The target is a cyclophilin TM1367-like domain-containing protein from a Candidatus Bathyarchaeota archaeon.

Target sequence: MAVSKIPVKIIVEGLEESEGVLARILSPRTVDAIVRLLPLEGRAGVWQGGVYFAVPLKMGAEKPRETVKMGDLAYWPLGSAFCIFFEDMRPHTPVNLIGQITGSIEVFRRVRSGMRIRVERRID

Starting nanobody, numbered sequentially rather than by an antibody scheme: EVQLQASGGGLVQAGGSLRLSCAASRSLSDFDFFGWYRQAPGKQRELVASILQFGGTNYPDSVKGRFAISRDNAENTVYLQMNSLKPEDTAVYYCNTLTMSGESFWGQGTQVTVSS

Predicted structure:
């Protein structure tokens, strides 16, 4: 069954888990590719306003956005990374929006460089 | 601010190999992304390899399987190993680093020339 929104858990090493949703309408091809690869896991990089981790996905721009809002989930084509934004910002290069955080955003402000992040489908 | 020093270019026959180095004046861990780009005369600059802080790498199809990017945090140096070189790989090669939120820094180029 192809669903338009895919709920996910976001688990950070040593912190409380959070939740999000991947939304196919934002970037259909990117979201489909991400879902096919779930669960995803990597070590966090931290920048001002967000965290990211590398994913084994090579995709170009899809409906690219030059700005993001607090709570956005995105794929970063230049770096091949899953991104979680906890502030509004303008990324250096455009990103493909793929979803939104639905649980705690504050947990991501406490992520330190090198912590493991895992994203997996939420089973309710 | 960071200074990037690219080196290792030269003349090589087709089928040969070269290893480029990009030495950074600061810890590599301060940055999110390192990339190698190339620009041939009359062409736009293109990305040929990238690496993230914790190892994710990316390559365009034109060099995949022939080029390998790596990093040595102890030496503050990023490398590009170029194998099975073709005349089409002739270009000036540049290293670049950036942070997601704004700053982009470039090294001076190093010339790679591949003779047929």
């Amino acid at each position: 069954m192809a669903v338009s929104k895919i709920p996910v858990k976001i688990i950070v090493e040593g912190l409380e888990e959070s939740e999000g949703v991947l939304a196919r309408i934002l970037s259909p091809r990117t979201v489909d590719a991400i879902v096919r690869l779930l669960p995803l896991e990597g070590r966090a990089g931290v920048w001002q306003g967000g965290v990211y981790f590398a994913v084994p996905l090579k995709m170009g721009a899809e409906k690219p956005r030059e700005t993001v809002k607090m709570g956005d989930l995105a794929y970063w084509p230049l770096g091949s990374a899953f991104c979680i934004f906890f502030e509004d910002m303008r990324p250096h290069t455009p990103v493909n929006l793929i979803g939104q955080i639905t649980g705690s955003i504050e947990v991501f402000r406490r992520v330190r460089s090198g912590m493991r992040i895992r994203v997996e489908r939420r089973i309710d | 601010e960071v200074q990037l020093q690219a080196s290792g270019g030269g003349l090589v026959q087709a089928g040969g190999s070269l290893r480029l180095s990009c030495a950074a004046s600061r810890s590599l861990s301060d940055f999110d992304f390192f990339g190698w780009y190339r620009q041939a005369p009359g062409k736009q600059r293109e990305l040929v390899a990238s690496i993230l802080q914790f190892g994710g790498t990316n390559y365009p199809d034109s060099v995949k399987g022939r080029f390998a990017i790596s990093r040595d945090n102890a030496e503050n140096t990023v490398y590009l190993q170029m194998n099975s070189l073709k005349p089409e790989d002739t270009a000036v090669y540049y290293c670049n680093t950036l942070t997601m939120s704004g700053e982009s820094f470039w090294g001076q180029g190093t010339q790679v020339t591949v003779s047929s």

All structures and changes in binding described here are computed, and none has been confirmed by measurement.

## Round 1

The binder receives D32G, S50D, F54L and G56V. Its Asp32 hydrogen-bonds to target Tyr52, and its Phe54 rests against target Arg43, Ala44, Ser113 and Gly114. Binder residues 50 and 56 are peripheral.

Predicted binding is far weaker, with no reliable docked structure. Losing both a hydrogen bond and a broad aromatic surface may be responsible.

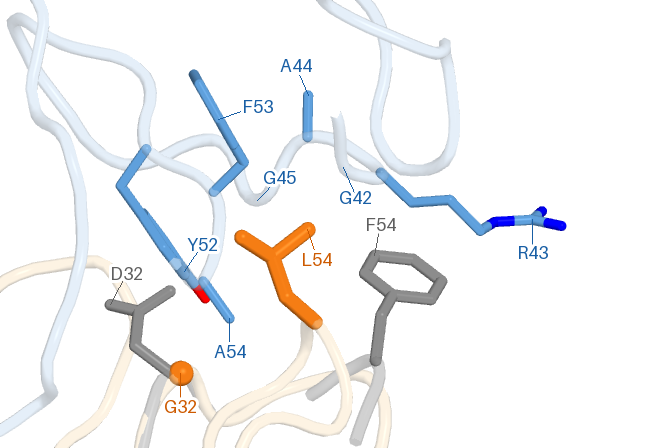
F54L and D32G, overlaid on the baseline pose near target Arg43 and Tyr52, with old side chains gray, new ones orange and target residues blue. Dashes in these pictures mark polar contacts in a single prediction; only those that persist from model to model count as bonds in the text.

## Round 2

The edits are F33V, F54Y, N58Y and L98F. Besides Phe54, they replace binder Phe33, which lies against target Trp76, Leu78 and Gly79; Asn58, which hydrogen-bonds to target Ser80; and Leu98, which meets target Trp76 and His92.

The variant is far inferior by the score, and its placement is uncertain. One side chain shrinks while three grow, which could spoil the fit in several places.

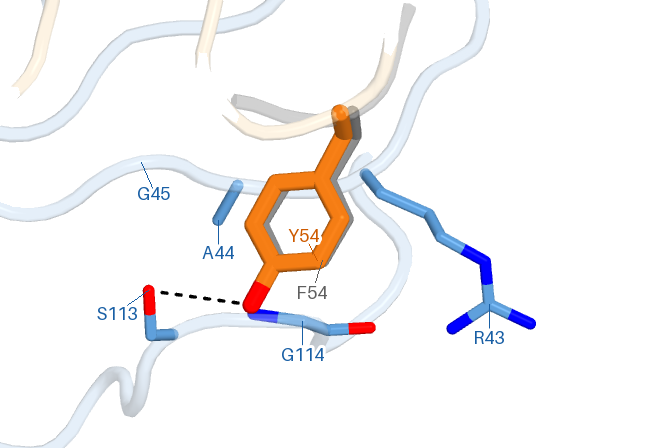
F54Y beside target Arg43, Ala44 and Ser113.

## Round 3

Q53P accompanies M100L. Binder Gln53 only grazes the target, whereas Met100 contacts target Trp47, Trp76 and Pro91 and shares a backbone hydrogen bond with His92.

Predicted affinity falls sharply, and no dependable pose emerges. Branched leucine may fit less well than flexible methionine, or proline may distort CDR2.

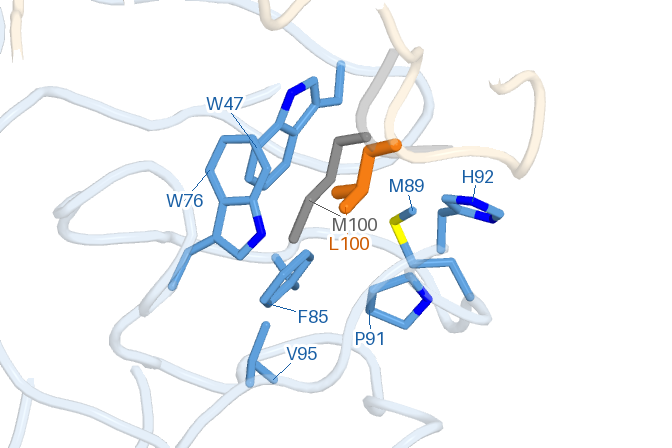
M100L among target Trp47, Trp76 and Pro91.

## Round 4

This round combines F54N, G56N, L98Y and S101V. Binder Phe54 covers the target's Arg43 patch and Leu98 meets its Trp76, while Gly56 and Ser101 make only glancing contact.

Predicted binding is much weaker, and the complex cannot be modelled with confidence. Asparagine probably cannot replace the surface of a phenyl ring, though the other edits may contribute.

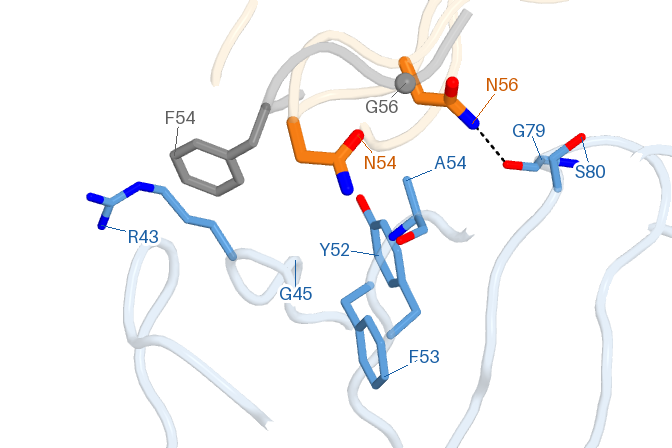
F54N and G56N near target Arg43, Tyr52 and Ala54.

## Round 5

D32G and N58Y replace the binder side chains that hydrogen-bond to target Tyr52 and Ser80, respectively.

By the score, the pair is greatly inferior, with no trustworthy pose. Since the large hydrophobic residues are untouched, the result suggests that at least one of these small polar residues matters.

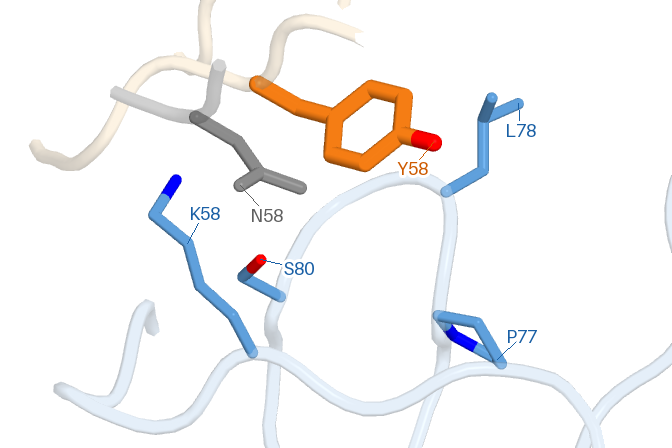
N58Y near target Lys58 and Ser80.

## Round 6

Next come F33Y, F54E, N58L and S104N. The first three alter the binder's contacts with target Trp76, Arg43 and Ser80, respectively; Ser104 just brushes target His92.

Predicted affinity falls steeply, leaving the binding mode unresolved. Glutamate might in principle pair with target Arg43, but it gives up aromatic packing, and leucine has no side-chain group to hydrogen-bond with.

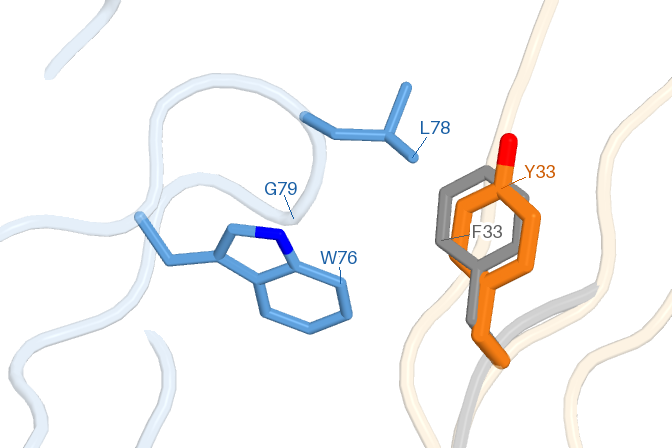
F33Y overlaid on the baseline pose beside target Trp76, Leu78 and Gly79.

## Round 7

D32E lengthens the binder's partner for target Tyr52. G102V adds a side chain where the binder's backbone hydrogen-bonds to target His92.

Predicted binding is weaker. Glu32 keeps the Tyr52 bond and reaches the backbone of target Val46, while Val102 packs against His92 without the former bond. Binder Leu47 also gains contact with target Leu78, and Met100 a backbone bond with target Gln48. These largely added contacts do not explain the decline.

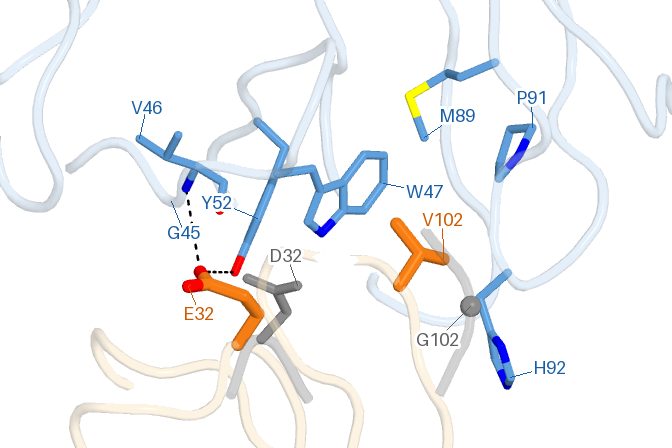
D32E and G102V near target Val46, Tyr52 and His92.

## Round 8

F54R is paired with Y59W. Binder Phe54 lies against target Arg43 and its neighbours, and Tyr59 hydrogen-bonds through its backbone to target Lys58.

The design is markedly inferior by the score and has no convincing pose. A second positive charge beside target Arg43 is a plausible cause, although the bulkier tryptophan cannot be excluded.

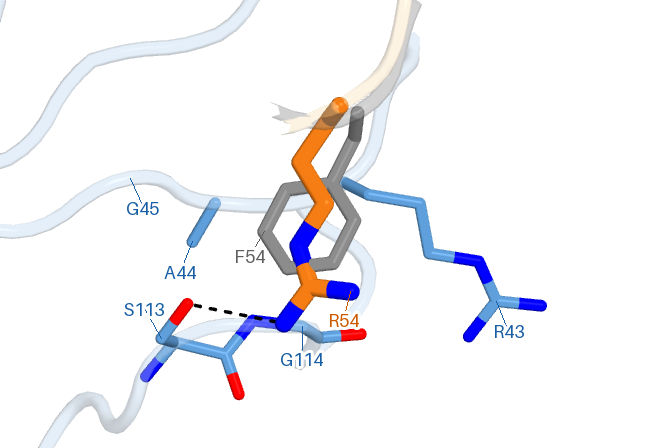
F54R beside target Arg43, Ala44 and Gly114.

## Round 9

L98F and M100L change two CDR3 residues that both touch target Trp76 and His92.

Predicted affinity falls a long way, and docking is unreliable. Both replacements are hydrophobic, so shape probably matters here as well as nonpolar character.

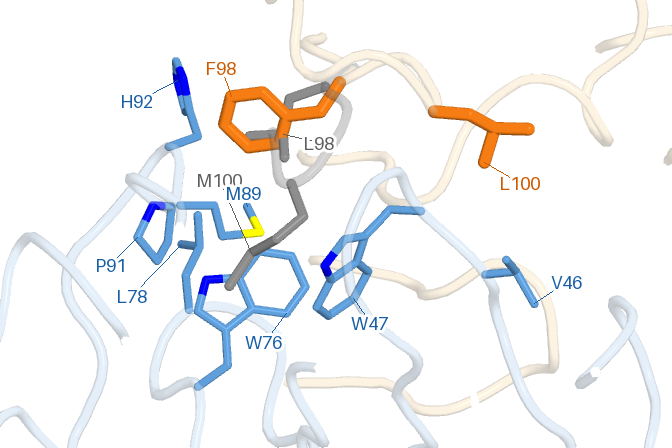
M100L and L98F overlaid on the baseline pose near target Trp47, Trp76 and His92.

## Round 10

The edits are D32N, N58Q, T99N and G102R. Binder Asp32, Asn58 and Gly102 hydrogen-bond to target Tyr52, Ser80 and His92, respectively, while Thr99 scarcely reaches His92.

Predicted binding is stronger, and all four edits enter the baseline. Asn32 retains the Tyr52 bond, adds one to the backbone of target Val46 and packs against target Trp47. Gln58 touches Ser80 without a hydrogen bond, and Asn99 and Arg102 make little contact. Elsewhere, binder Gln53 now bonds to target Ser113, Met100 packs against target His92, and Ser101 meets target Gln48.

A neutral amide, which both donates and accepts hydrogen bonds, may suit the aromatic surroundings of binder position 32 better than an acid. The round does not isolate that edit, however.

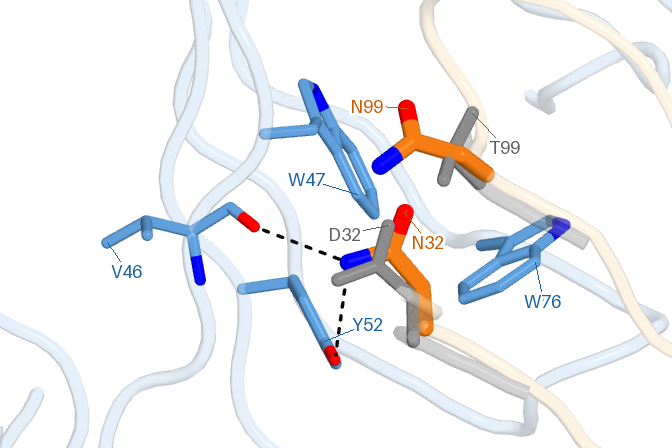
D32N and T99N near target Val46, Trp47 and Tyr52.

## Round 11

The new baseline receives F33W, Q58N, L98F and M100F. Binder Phe33, Leu98 and Met100 all lie against target Trp76, and Gln58 touches target Ser80.

Predicted binding is far weaker. Trp33 bonds to the backbone of target Leu78, Phe98 also reaches Leu78, and Asn58 regains its Ser80 bond. Phe100, however, loses methionine's packing and backbone bond and only skims target Val46. Binder Ser101 and Ser104 lose their holds on target Gln48 and His92, while Arg102 picks up target Arg90 and His92. The larger rings seem to displace CDR3.

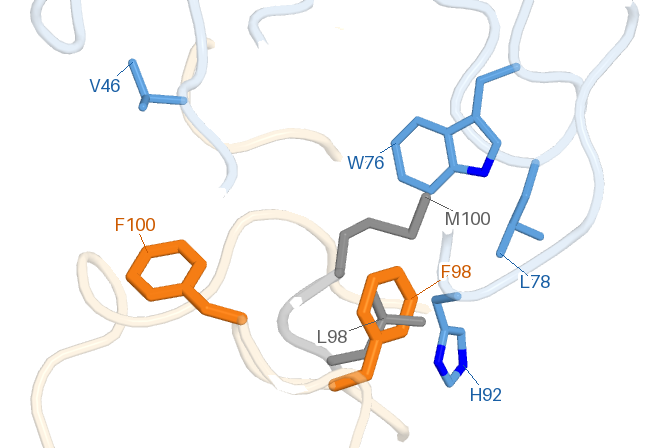
M100F and L98F near target Val46, Trp76 and His92, with the old binder overlaid on the new pose.

## Round 12

Q53S, Q58N, M100L and E103P are made together. Binder Gln53 bonds to target Ser113, Gln58 touches target Ser80, Met100 sits against the two target tryptophans, and Glu103 grazes target His92.

The result is far inferior by the score, without a credible pose. All three variants with Leu100 have fared badly, which points to methionine's importance, though each includes other edits.

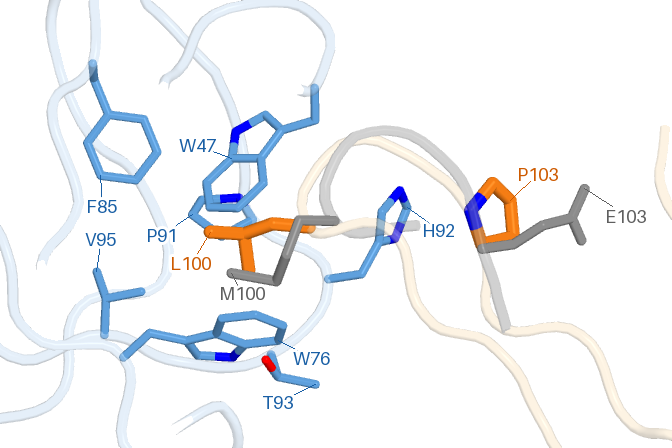
M100L and E103P near target Trp47, Pro91 and His92.

## Round 13

N32R is combined with S50A. Binder Asn32 engages target Val46, Trp47 and Tyr52, whereas Ser50 makes only slight contact with target Leu78.

Predicted affinity falls heavily, and the binder's position is uncertain. Arginine is the likelier cause, as its long, charged side chain may not fit where a compact amide does.

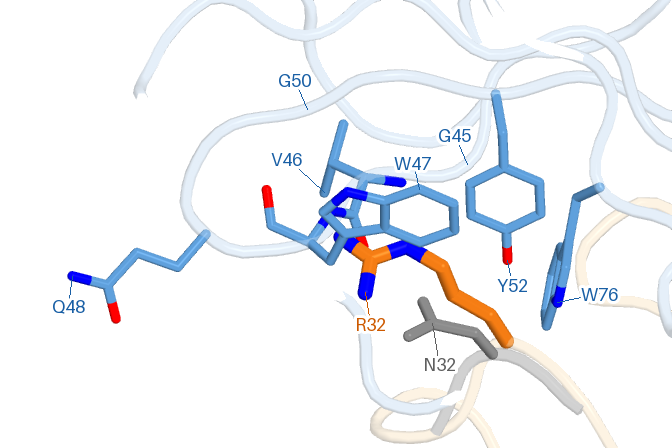
N32R overlaid on the baseline pose near target Val46, Trp47 and Tyr52.

## Round 14

This variant carries S50A, L52R, Q58N and N99G. Binder Leu52 nestles against target Tyr52, Ala54 and Gly79, and Gln58 touches target Ser80. The other two residues are marginal contacts.

Predicted binding is much weaker, with no well-defined complex. Placing a charge on leucine's largely nonpolar patch is probably costly.

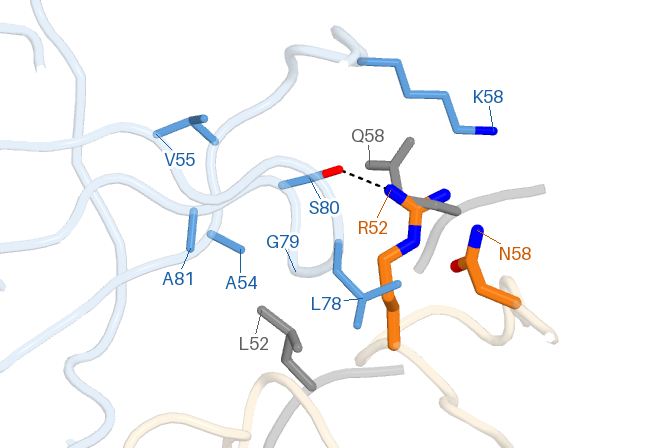
L52R and Q58N near target Ala54, Gly79 and Ser80.

## Round 15

The edits are L52G, G56H, N99D and E103L. Of the binder residues replaced, only Leu52 packs substantially, against target Tyr52, Ala54 and Gly79.

The score rates this design far inferior, and its pose is unreliable. Glycine could leave a gap, consistent with a need for nonpolar bulk at binder position 52.

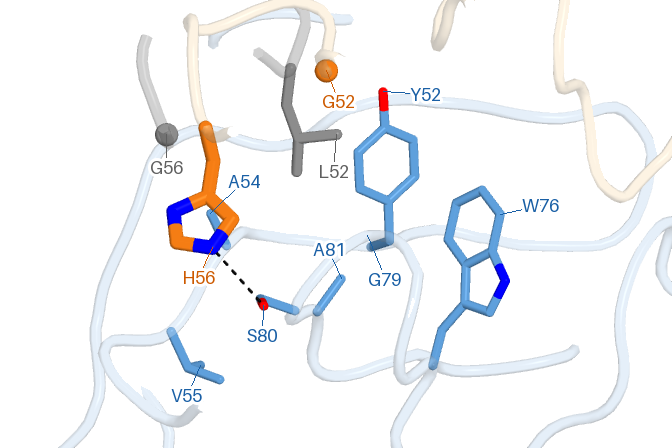
L52G and G56H near target Tyr52, Ala54 and Gly79.

## Round 16

Q58N and E103S shorten two binder side chains. Gln58 rests against target Ser80, and Glu103 lies at the fringe of target His92.

Predicted affinity rises, and both edits are kept. Asn58 restores the original hydrogen bond to Ser80, while Ser103 remains peripheral. The shorter amide probably has better bonding geometry, although removing glutamate's charge may also help. Q58N also appears in Rounds 11, 12 and 14, where the accompanying edits presumably outweigh any benefit.

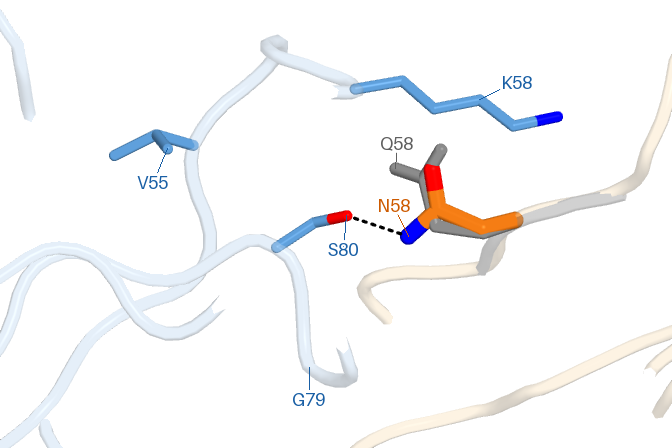
Q58N near target Lys58, Gly79 and Ser80.

## What the target favors

The best design is that of Round 16: EVQLQASGGGLVQAGGSLRLSCAASRSLSDFNFFGWYRQAPGKQRELVASILQFGGTNYPDSVKGRFAISRDNAENTVYLQMNSLKPEDTAVYYCNTLNMSRSSFWGQGTQVTVSS

It differs from the start by D32N, T99N, G102R and E103S. Its predicted binding is far stronger, and its interface is modelled with confidence.

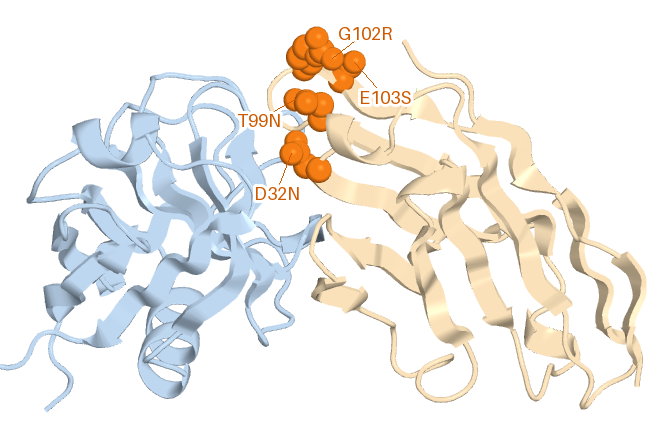
The final complex, with the target pale blue, the binder pale orange and side chains that differ from the start as orange spheres.

The predictions favor keeping the binder's hydrophobic contacts: Phe33 and Leu98 against target Trp76, Leu52 against target Tyr52 and Ala54, Phe54 against target Arg43 and its neighbours, and flexible Met100 against target Trp47, Trp76 and Pro91.

Around these, they favor neutral polar side chains: Asn32 for target Val46 and Tyr52, Gln53 for target Ser113, Asn58 for target Ser80, and Ser104 for target His92. His92 also bonds to the binder backbone at positions 100, 102 and 104, so the shape of CDR3 appears worth preserving.

They disfavor glycine or arginine at binder positions 32 and 52, replacement of Phe54 or Met100, and aromatic rings at 58 or 98. Because every round combines edits, these preferences remain inferences about individual positions.